# Fitting a nanobody to the charged face of a helical bundle

A helical surface that mixes acidic, basic and nonpolar side chains poses a difficult chemical problem: a binder must cover the nonpolar parts without stranding the charges beside them. The target here is a four helix bundle protein from the Bacteroidota/Chlorobiota group, possibly a single domain, and the binder is a 122-residue nanobody. All structures and binding effects described here are computed, and none is measured in the laboratory.

Target sequence: MDFREARELFEELSRTRQQELLADLIESAVRYARIRANWYLADPEGRREMEELRTRAHNALIDNFNILARNMRKEGEDIGWWQRLGQNRQRIGDFACYIHCILGLKAG

Starting nanobody: EVQLQASGGGLVQAGGSLRLSCAASGSIFTIRSMAWYRQSPGKERELVAKSRIVYSKYADSVKGRFTISNDAAKNTVDLQMNSLKPEDTAVYYCNADYYDDSKISDEPESVWGQGTQVTVSS

Folding the sequences together gives this model.
Amino acid sequence: MDFREARELFEELSRTRQQELLADLIESAVRYARIRANWYLADPEGRREMEELRTRAHNALIDNFNILARNMRKEGEDIGWWQRLGQNRQRIGDFACYIHCILGLKAG
Amino acid sequence: EVQLQASGGGLVQAGGSLRLSCAASGSIFTIRSMAWYRQSPGKERELVAKSRIVYSKYADSVKGRFTISNDAAKNTVDLQMNSLKPEDTAVYYCNADYYDDSKISDEPESVWGQGTQVTVSS
Repeated sequence: MDFREARELFEELSRTRQQELLADLIESAVRYARIRANWYLADPEGRREMEELRTRAHNALIDNFNILARNMRKEGEDIGWWQRLGQNRQRIGDFACYIHCILGLKAG
Repeated sequence: EVQLQASGGGLVQAGGSLRLSCAASGSIFTIRSMAWYRQSPGKERELVAKSRIVYSKYADSVKGRFTISNDAAKNTVDLQMNSLKPEDTAVYYCNADYYDDSKISDEPESVWGQGTQVTVSS
């Protein structure tokens, strides 16, 4: 996944009427991205200490994607963005990091 | 742990404006929401405005007059208060819900800033 693909997916996703669930997803994405970045910067002992937190943040992120997609589908909204993301753990994690980057560009 | 610093209160005439600011600081954390509450003597603390990354919500009594804005990069939230009325007189408190990213916990935490007095004279 590259940045242009991520931006297009995020723009499509951001149009949802499910704004509370979108906020929950974005919150978990920012959290996962920050924890993942700190994990990469840590030494081996720090990585071991953070492993459980990183895994839980990743799982929570995936859960929020599933919840949002399910509710969008229930309400008749298009979920093609979710299908293109492929429900792949690595791609979802990378997308979260792109979301964090996109939001930083808009804030800054 | 996260700490909040609020500022910007004061005395203003009815019809005037004030801007409150609240900054979050601390170790590693992720903000879920930042909000302003207010409390008048003899009343319960009430939500004035709440901000999440993608949306904001307001108490009915302040809609169209107050605007909440956040800067996620700076972990700050501001409340722009226009067309102030005497009934807006209260102590205003900022509040944040957040995750402490240094802990193995999925439960969010909550923290309050110190109150700042807003007084609107007739």

Numbering runs sequentially along each chain, without an antibody scheme. In the starting model, the binder's CDR2 loop lies against target residues Gln19 to Glu27 and reaches target Leu103. CDR1 and CDR3 gather around target Glu27 and Arg31, with CDR3 extending to target Glu52 and Arg56. Each variant is compared with the parent sequence, the best design up to that point.

## 1. Position 102

Changing binder Ser102 to Thr gives a predicted loss. This CDR3 serine has no steady contact with the target, and the threonine variant cannot be placed on the target with confidence. Threonine adds a methyl group that can restrict a loop's shape, but the contacts do not explain the result. The parent sequence stays.

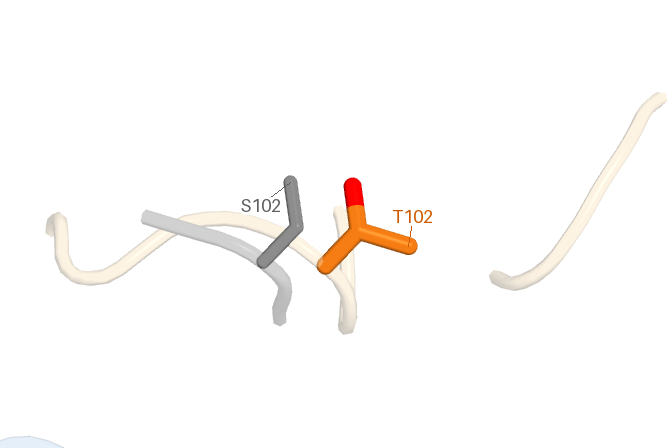
Ser102 to Thr, with no target residue near enough to draw; close-ups show old side chains in gray, new ones in orange and target residues in blue. Throughout, dashed lines are the polar contacts of just the one model drawn; the text goes by what most predictions agree on, which may be fewer bonds.

## 2. Position 55

With binder Tyr55 changed to Arg, the variant ranks lower. The CDR2 tyrosine rests against target Gln19, Glu20 and Ala23 and hydrogen-bonds to Glu20. Arginine could in principle pair with that glutamate, yet no reliable binding pose emerges. The flat ring probably supplies a fit that a flexible cation cannot, and Tyr55 is kept.

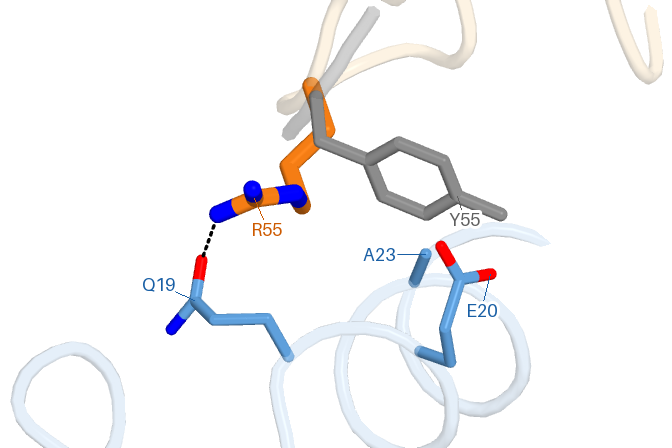
Tyr55 to Arg, beside target Gln19, Glu20 and Ala23.

## 3. Position 54

Binder Val54 to Phe underperforms in silico. In CDR2, the valine sits against target Leu22 and Ala23, a nonpolar stretch of helix. Phenylalanine is also hydrophobic but much larger, and the variant's placement becomes uncertain. Limited room is a plausible cause, and valine remains.

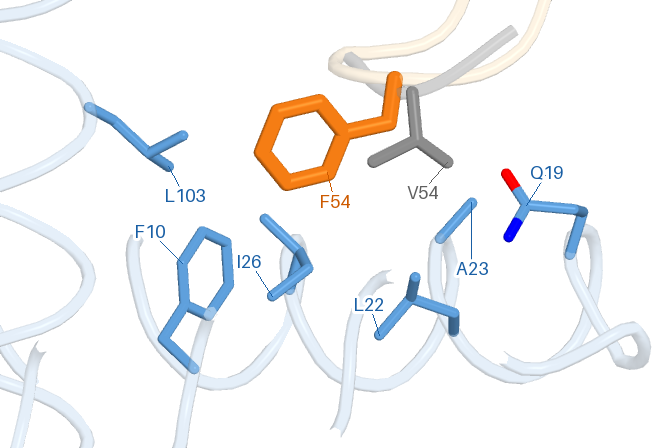
Val54 to Phe, among target residues including Leu22, Ala23, Ile26 and Leu103.

## 4. Positions 32, 52 and 105

The binder substitutions Arg32 to Gly, Arg52 to Leu and Ser105 to Asp together rank lower. In the parent sequence, Arg32 of CDR1 forms a salt bridge with target Glu27, while Arg52 of CDR2 pairs with target Glu20, Asp24 and Glu27. The Ser105 backbone hydrogen-bonds to target Arg31.

The variant has no dependable pose and is dropped. Removing positive charge opposite an acidic patch is a likely cause, although the individual effects cannot be separated.

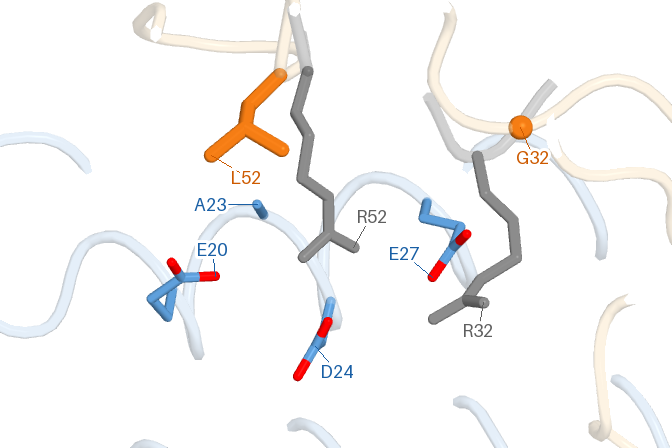
Arg52 to Leu and Arg32 to Gly, laid onto the parent's pose near target Glu20, Ala23, Asp24 and Glu27.

## 5. Positions 28, 99 and 104

Combining binder Ile28 to Gly, Tyr99 to Leu and Ile104 to Pro produces a predicted gain. Position 28 in CDR1 stays peripheral, grazing target Gly108 instead of Asn38. In CDR3, Leu99 lies against target Glu27 and Arg31 as the tyrosine does. Pro104 gives up the isoleucine's contact with target Glu52 and only brushes Arg31, Leu53 and Arg56.

Target Arg31 now hydrogen-bonds to the backbone of binder Asp100 instead of Ser105, and binder Asp106 loses its salt bridge to target Arg56. Proline may favor a useful loop shape, but no single substitution can be credited. All three enter the parent sequence.

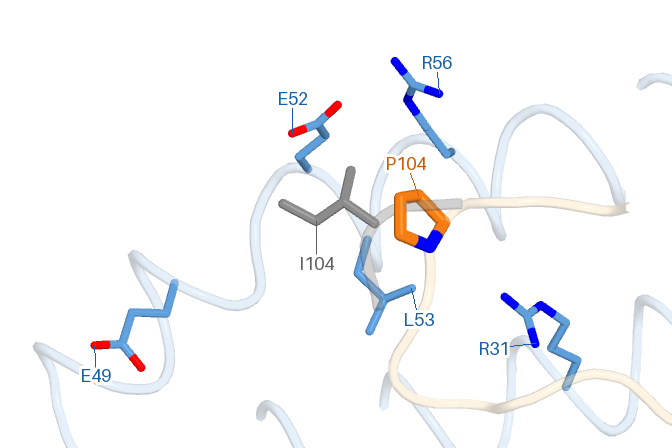
Ile104 to Pro, near target Arg31, Glu49, Glu52, Leu53 and Arg56.

## 6. Position 101

Binder Asp101 to Gly brings a large predicted loss. The CDR3 aspartate forms a salt bridge with target Arg31, whereas the glycine variant has no well-defined placement. Glycine both removes the charge and loosens the backbone, and either could contribute. Asp101 is retained.

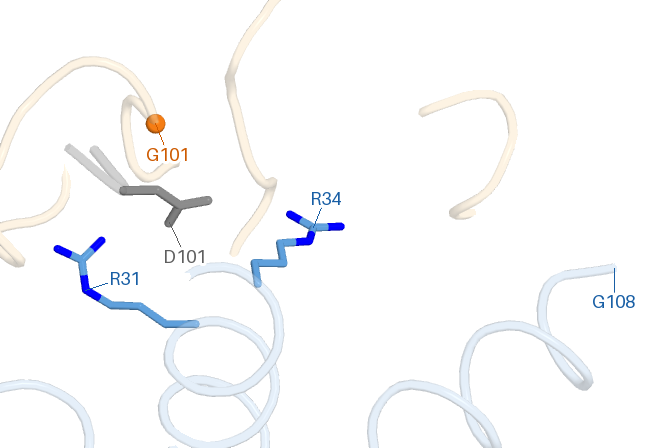
Asp101 to Gly, with target Arg31, Arg34 and Gly108.

## 7. Positions 32, 55 and 99

A variant carrying binder Arg32 to Leu, Tyr55 to Lys and Leu99 to Ile ranks far lower. Arg32 pairs with target Asp24 and Glu27 in the current parent, Tyr55 covers target Gln19 and Glu20, and Leu99 touches target Glu27 and Arg31.

No trustworthy pose remains. The lost charge and the lost ring are both reasonable suspects, and the altered branching at position 99 cannot be judged separately. None is carried forward.

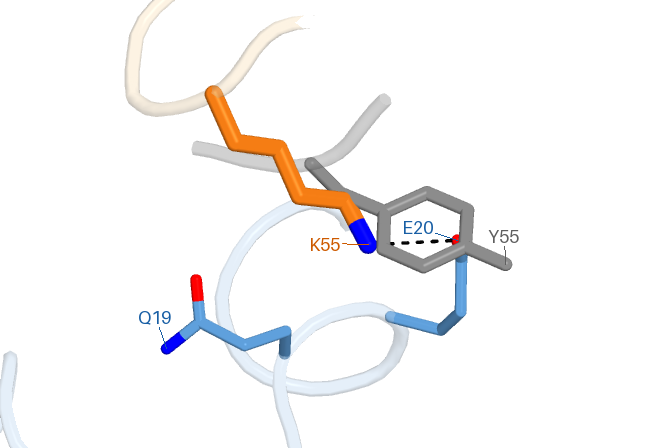
Tyr55 to Lys, next to target Gln19 and Glu20.

## 8. Position 54

For binder Val54 to Ile, the predicted effect is negative. Both side chains contact target Leu22, Ala23 and Ile26, so the extra carbon finds no new partner. Elsewhere, binder Arg32 loses its salt bridge to target Asp24 and binder Leu99 leaves target Glu27, although the Ser105 backbone regains its bond to target Arg31. Even modest added bulk may shift the binder's seating, and Val54 stays.

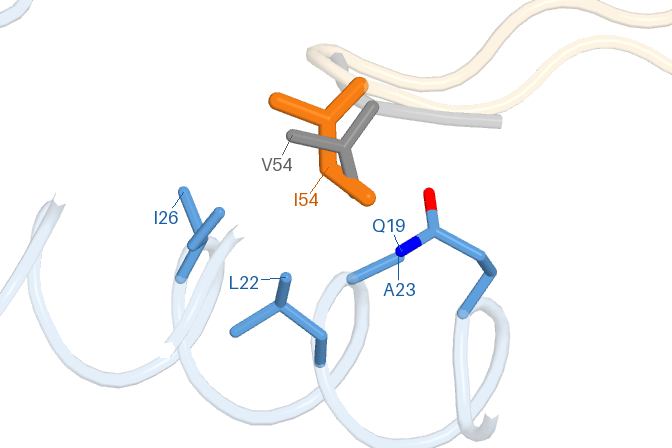
Val54 to Ile, against target Gln19, Leu22, Ala23 and Ile26.

## 9. Positions 54, 55 and 100

Together, binder Val54 to Asp, Tyr55 to His and Asp100 to Ala underperform by a wide margin in silico. The model no longer settles on a pose. Aspartate brings charge where valine meets nonpolar target Leu22, Ala23 and Ile26, and histidine may not reproduce the tyrosine's bond to target Glu20. Asp100 bonds to target Arg31 through its backbone, which alanine could also do. The CDR2 substitutions therefore seem the likelier cause, and the parent sequence is unchanged.

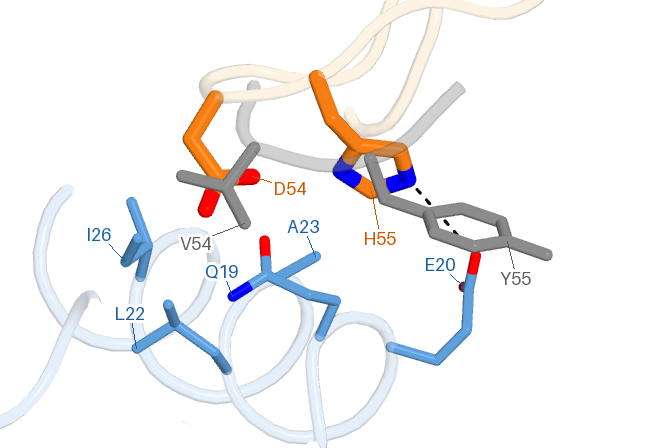
Val54 to Asp and Tyr55 to His, with target Gln19, Glu20, Leu22, Ala23 and Ile26.

## 10. Positions 28, 55 and 104

The predicted effect of binder Gly28 to Tyr, Tyr55 to Lys and Pro104 to Gln is strongly negative. Gly28 and Pro104 only skim the target, though replacing them could alter loop geometry. Tyr55 has firmer contacts, with target Gln19 and Glu20. The variant's pose is unresolved and it is set aside, with the missing ring at position 55 again a suspect.

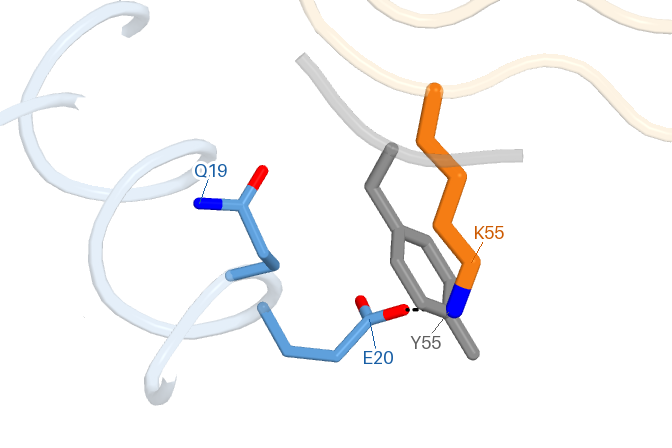
Tyr55 to Lys, alongside target Gln19 and Glu20.

## 11. Position 102

On the current parent, binder Ser102 to Thr ranks higher. Serine and threonine alike just graze target Leu53, but the variant restores the hydrogen bond from the binder's Ser105 backbone to target Arg31. The same substitution gives a loss in variant 1, before positions 28, 99 and 104 change. Its effect thus appears to depend on its surroundings, perhaps through the shape of CDR3. Thr102 joins the parent sequence.

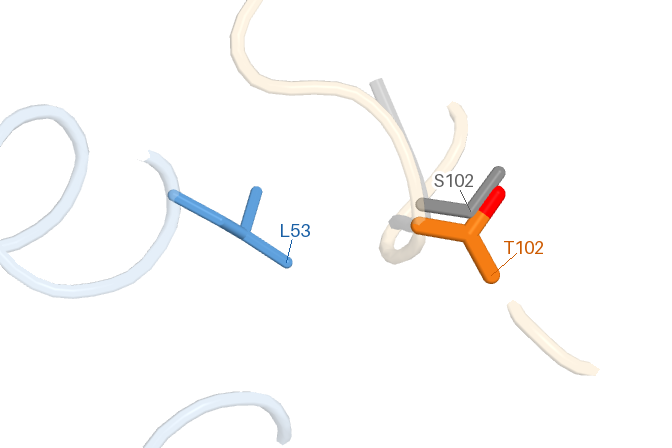
Ser102 to Thr, near target Leu53.

## 12. Positions 52, 54 and 101

A large predicted loss follows from binder Arg52 to Asp, Val54 to Leu and Asp101 to Phe. Position 52 now offers a negative charge where arginine pairs with target Asp24 and Glu27. Leucine enlarges the side chain facing target Leu22 and Ala23, and phenylalanine cannot form the aspartate's salt bridge with target Arg31. Any of these could explain why no convincing pose is found, and the variant is discarded.

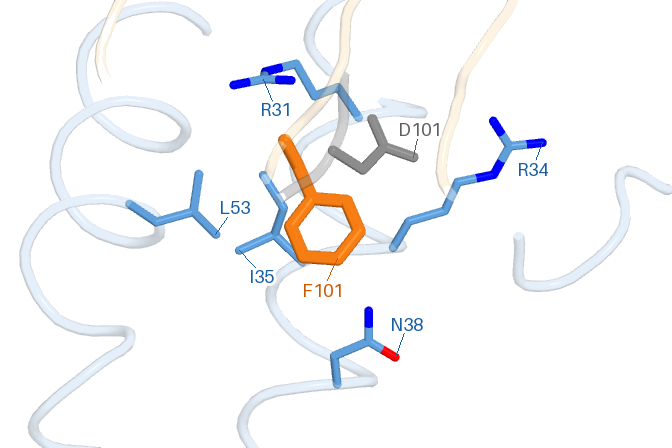
Asp101 to Phe, laid onto the parent's pose among target Arg31, Arg34, Ile35, Asn38 and Leu53.

## 13. Positions 32, 99 and 102

Binder Arg32 to Lys, Leu99 to Tyr and Thr102 to Leu leave the ranking essentially unchanged. Lys32 keeps the salt bridge to target Glu27 but not Asp24. Tyr99 touches target Arg31 without Glu27, and Leu102 brushes target Asn38 instead of Leu53.

Binder Asp100 and Asp101 lose their bonds to target Arg31, while binder Thr30 shifts from Arg31 to Arg34 and binder Asp106 regains target Arg56. These exchanges may roughly cancel. The parent sequence is kept.

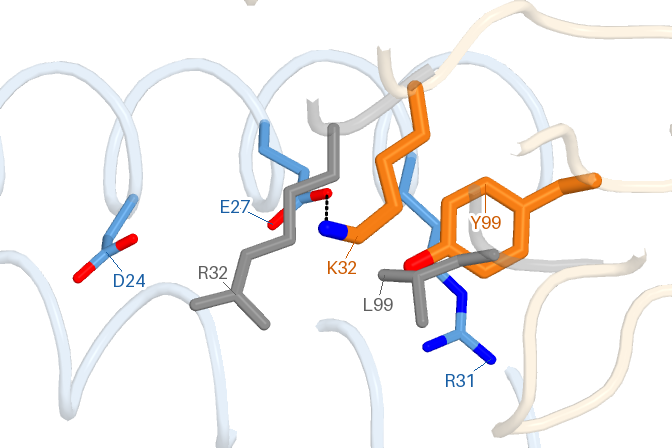
Arg32 to Lys and Leu99 to Tyr, facing target Asp24, Glu27 and Arg31.

## 14. Position 52

On its own, binder Arg52 to Tyr ranks much lower. Arginine lies over target Ala23 and forms salt bridges with Asp24 and Glu27. Tyrosine offers bulk and a hydroxyl but no positive charge, and the variant cannot be positioned reliably. Together with the leucine and aspartate variants, this suggests that the site needs a cation. Arg52 stays.

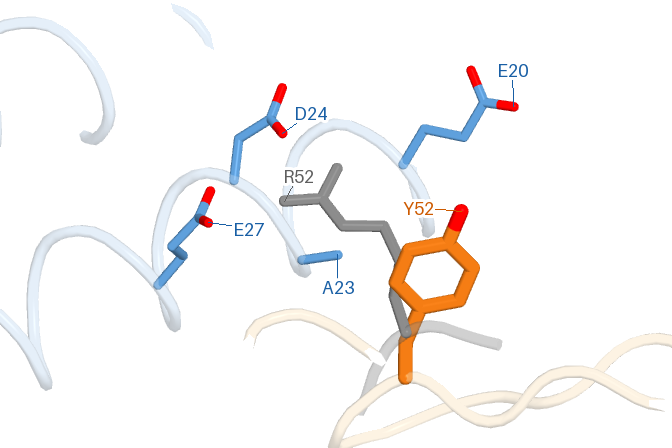
Arg52 to Tyr, opposite target Glu20, Ala23, Asp24 and Glu27.

## 15. Position 101

Replacing binder Asp101 with Ile has a negative predicted effect. Isoleucine finds a nonpolar partner in target Ile35, but the salt bridge to target Arg31 disappears, as does the contact between binder Pro104 and target Leu53. The new packing apparently does not repay these losses, so aspartate is kept.

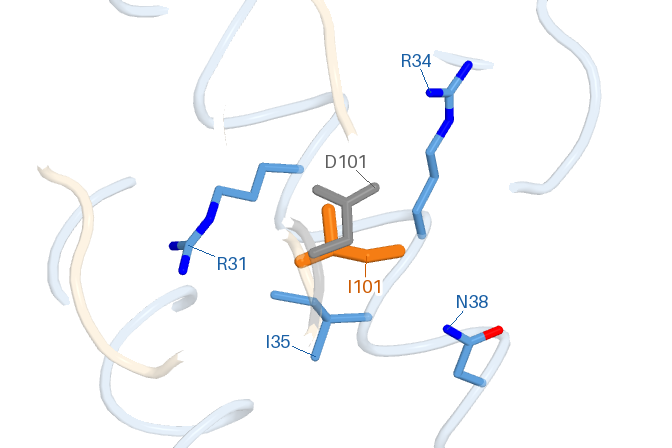
Asp101 to Ile, with target Arg31, Arg34, Ile35 and Asn38.

## 16. Position 55

Binder Tyr55 to Lys, now tested alone, underperforms sharply in silico. The tyrosine covers target Gln19, Glu20 and Ala23 and hydrogen-bonds to Glu20, while lysine leaves the pose in doubt. As with arginine, an opposite charge seems a poor replacement for the ring and its hydroxyl. This substitution could account for much of the loss in variants 7 and 10, and it is not adopted.

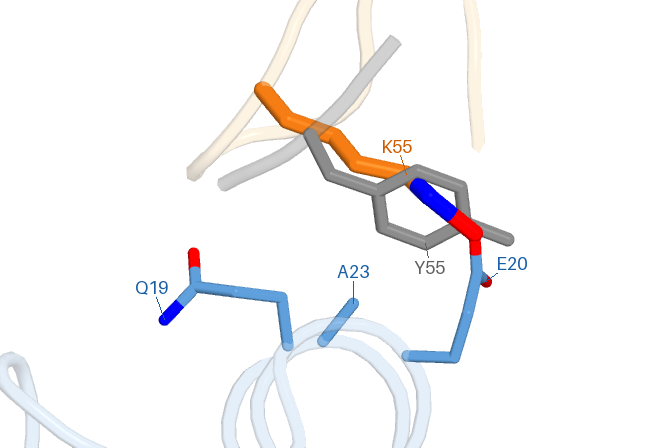
Tyr55 to Lys, by target Gln19, Glu20 and Ala23.

## 17. Position 97

Lengthening binder Asp97 to Glu yields a large predicted gain. Neither residue, at the base of CDR3, makes steady contact with the target. Binder Arg32 even loses its salt bridge to target Asp24, and binder Pro104 its contact with target Leu53. These changes do not explain the gain, though the longer side chain might support the loops from within the nanobody. Glu97 enters the parent sequence.

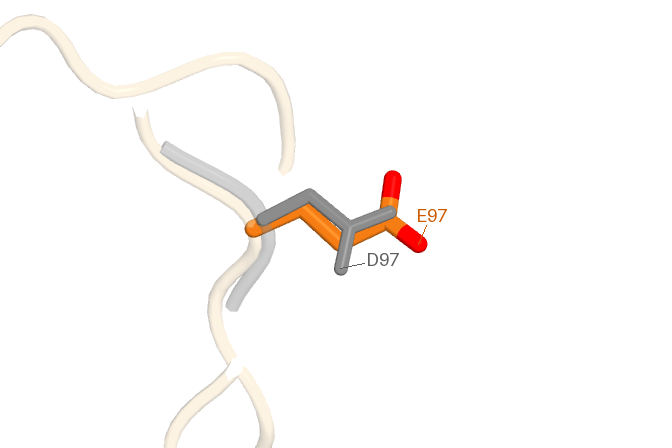
Asp97 to Glu, with no target residue close enough to be drawn.

## 18. Position 53

With binder Ile53 changed to Thr, the predicted loss is large. The CDR2 isoleucine spans target Ile26 and Leu103, whereas threonine touches only Ile26. A shorter, more polar side chain probably leaves this hydrophobic patch poorly covered. Ile53 is retained.

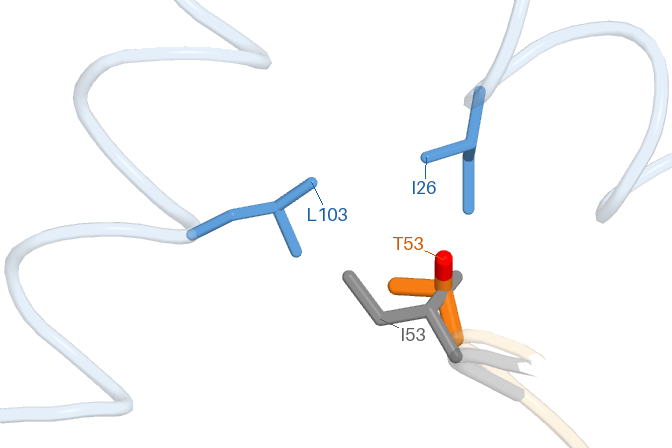
Ile53 to Thr, beside target Ile26 and Leu103.

## The resulting design

The best design overall is variant 17, which carries Ile28 to Gly, Asp97 to Glu, Tyr99 to Leu, Ser102 to Thr and Ile104 to Pro. It ranks far higher than the starting nanobody, and its interface is predicted with confidence.

Final nanobody: EVQLQASGGGLVQAGGSLRLSCAASGSGFTIRSMAWYRQSPGKERELVAKSRIVYSKYADSVKGRFTISNDAAKNTVDLQMNSLKPEDTAVYYCNAEYLDDTKPSDEPESVWGQGTQVTVSS

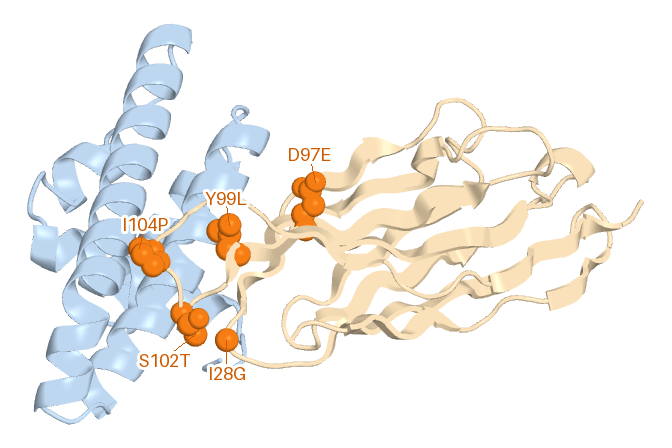
The final complex, with the target in pale blue, the binder in pale orange and side chains that differ from the start as orange spheres.

## What this target wants from a binder

The predictions favor a closely fitted CDR2. Binder position 52 suits arginine, which pairs with target Asp24 and Glu27. Position 53 suits a hydrophobic side chain long enough to reach both target Ile26 and Leu103, while position 54 suits a compact valine against target Leu22 and Ala23. Position 55 favors tyrosine, which lies along the helix and hydrogen-bonds to target Glu20.

In CDR1, a cation at position 32 complements target Glu27, with lysine tolerated in one combination, and binder Phe29 and Thr30 hydrogen-bond to target Arg34. CDR3 surrounds target Arg31 with Leu99, the Asp101 carboxylate and the backbones of Asp100, Lys103 and Ser105, while Pro104 meets target Glu52 and Arg56. Glu97 and, in this setting, Thr102 are also favored despite little or no direct contact, so residues that may shape the loops deserve attention.

The models argue against removing or reversing the charge at position 52, a shorter polar residue at 53, extra bulk at 54, a cation at 55, and glycine or a hydrophobic side chain in place of Asp101.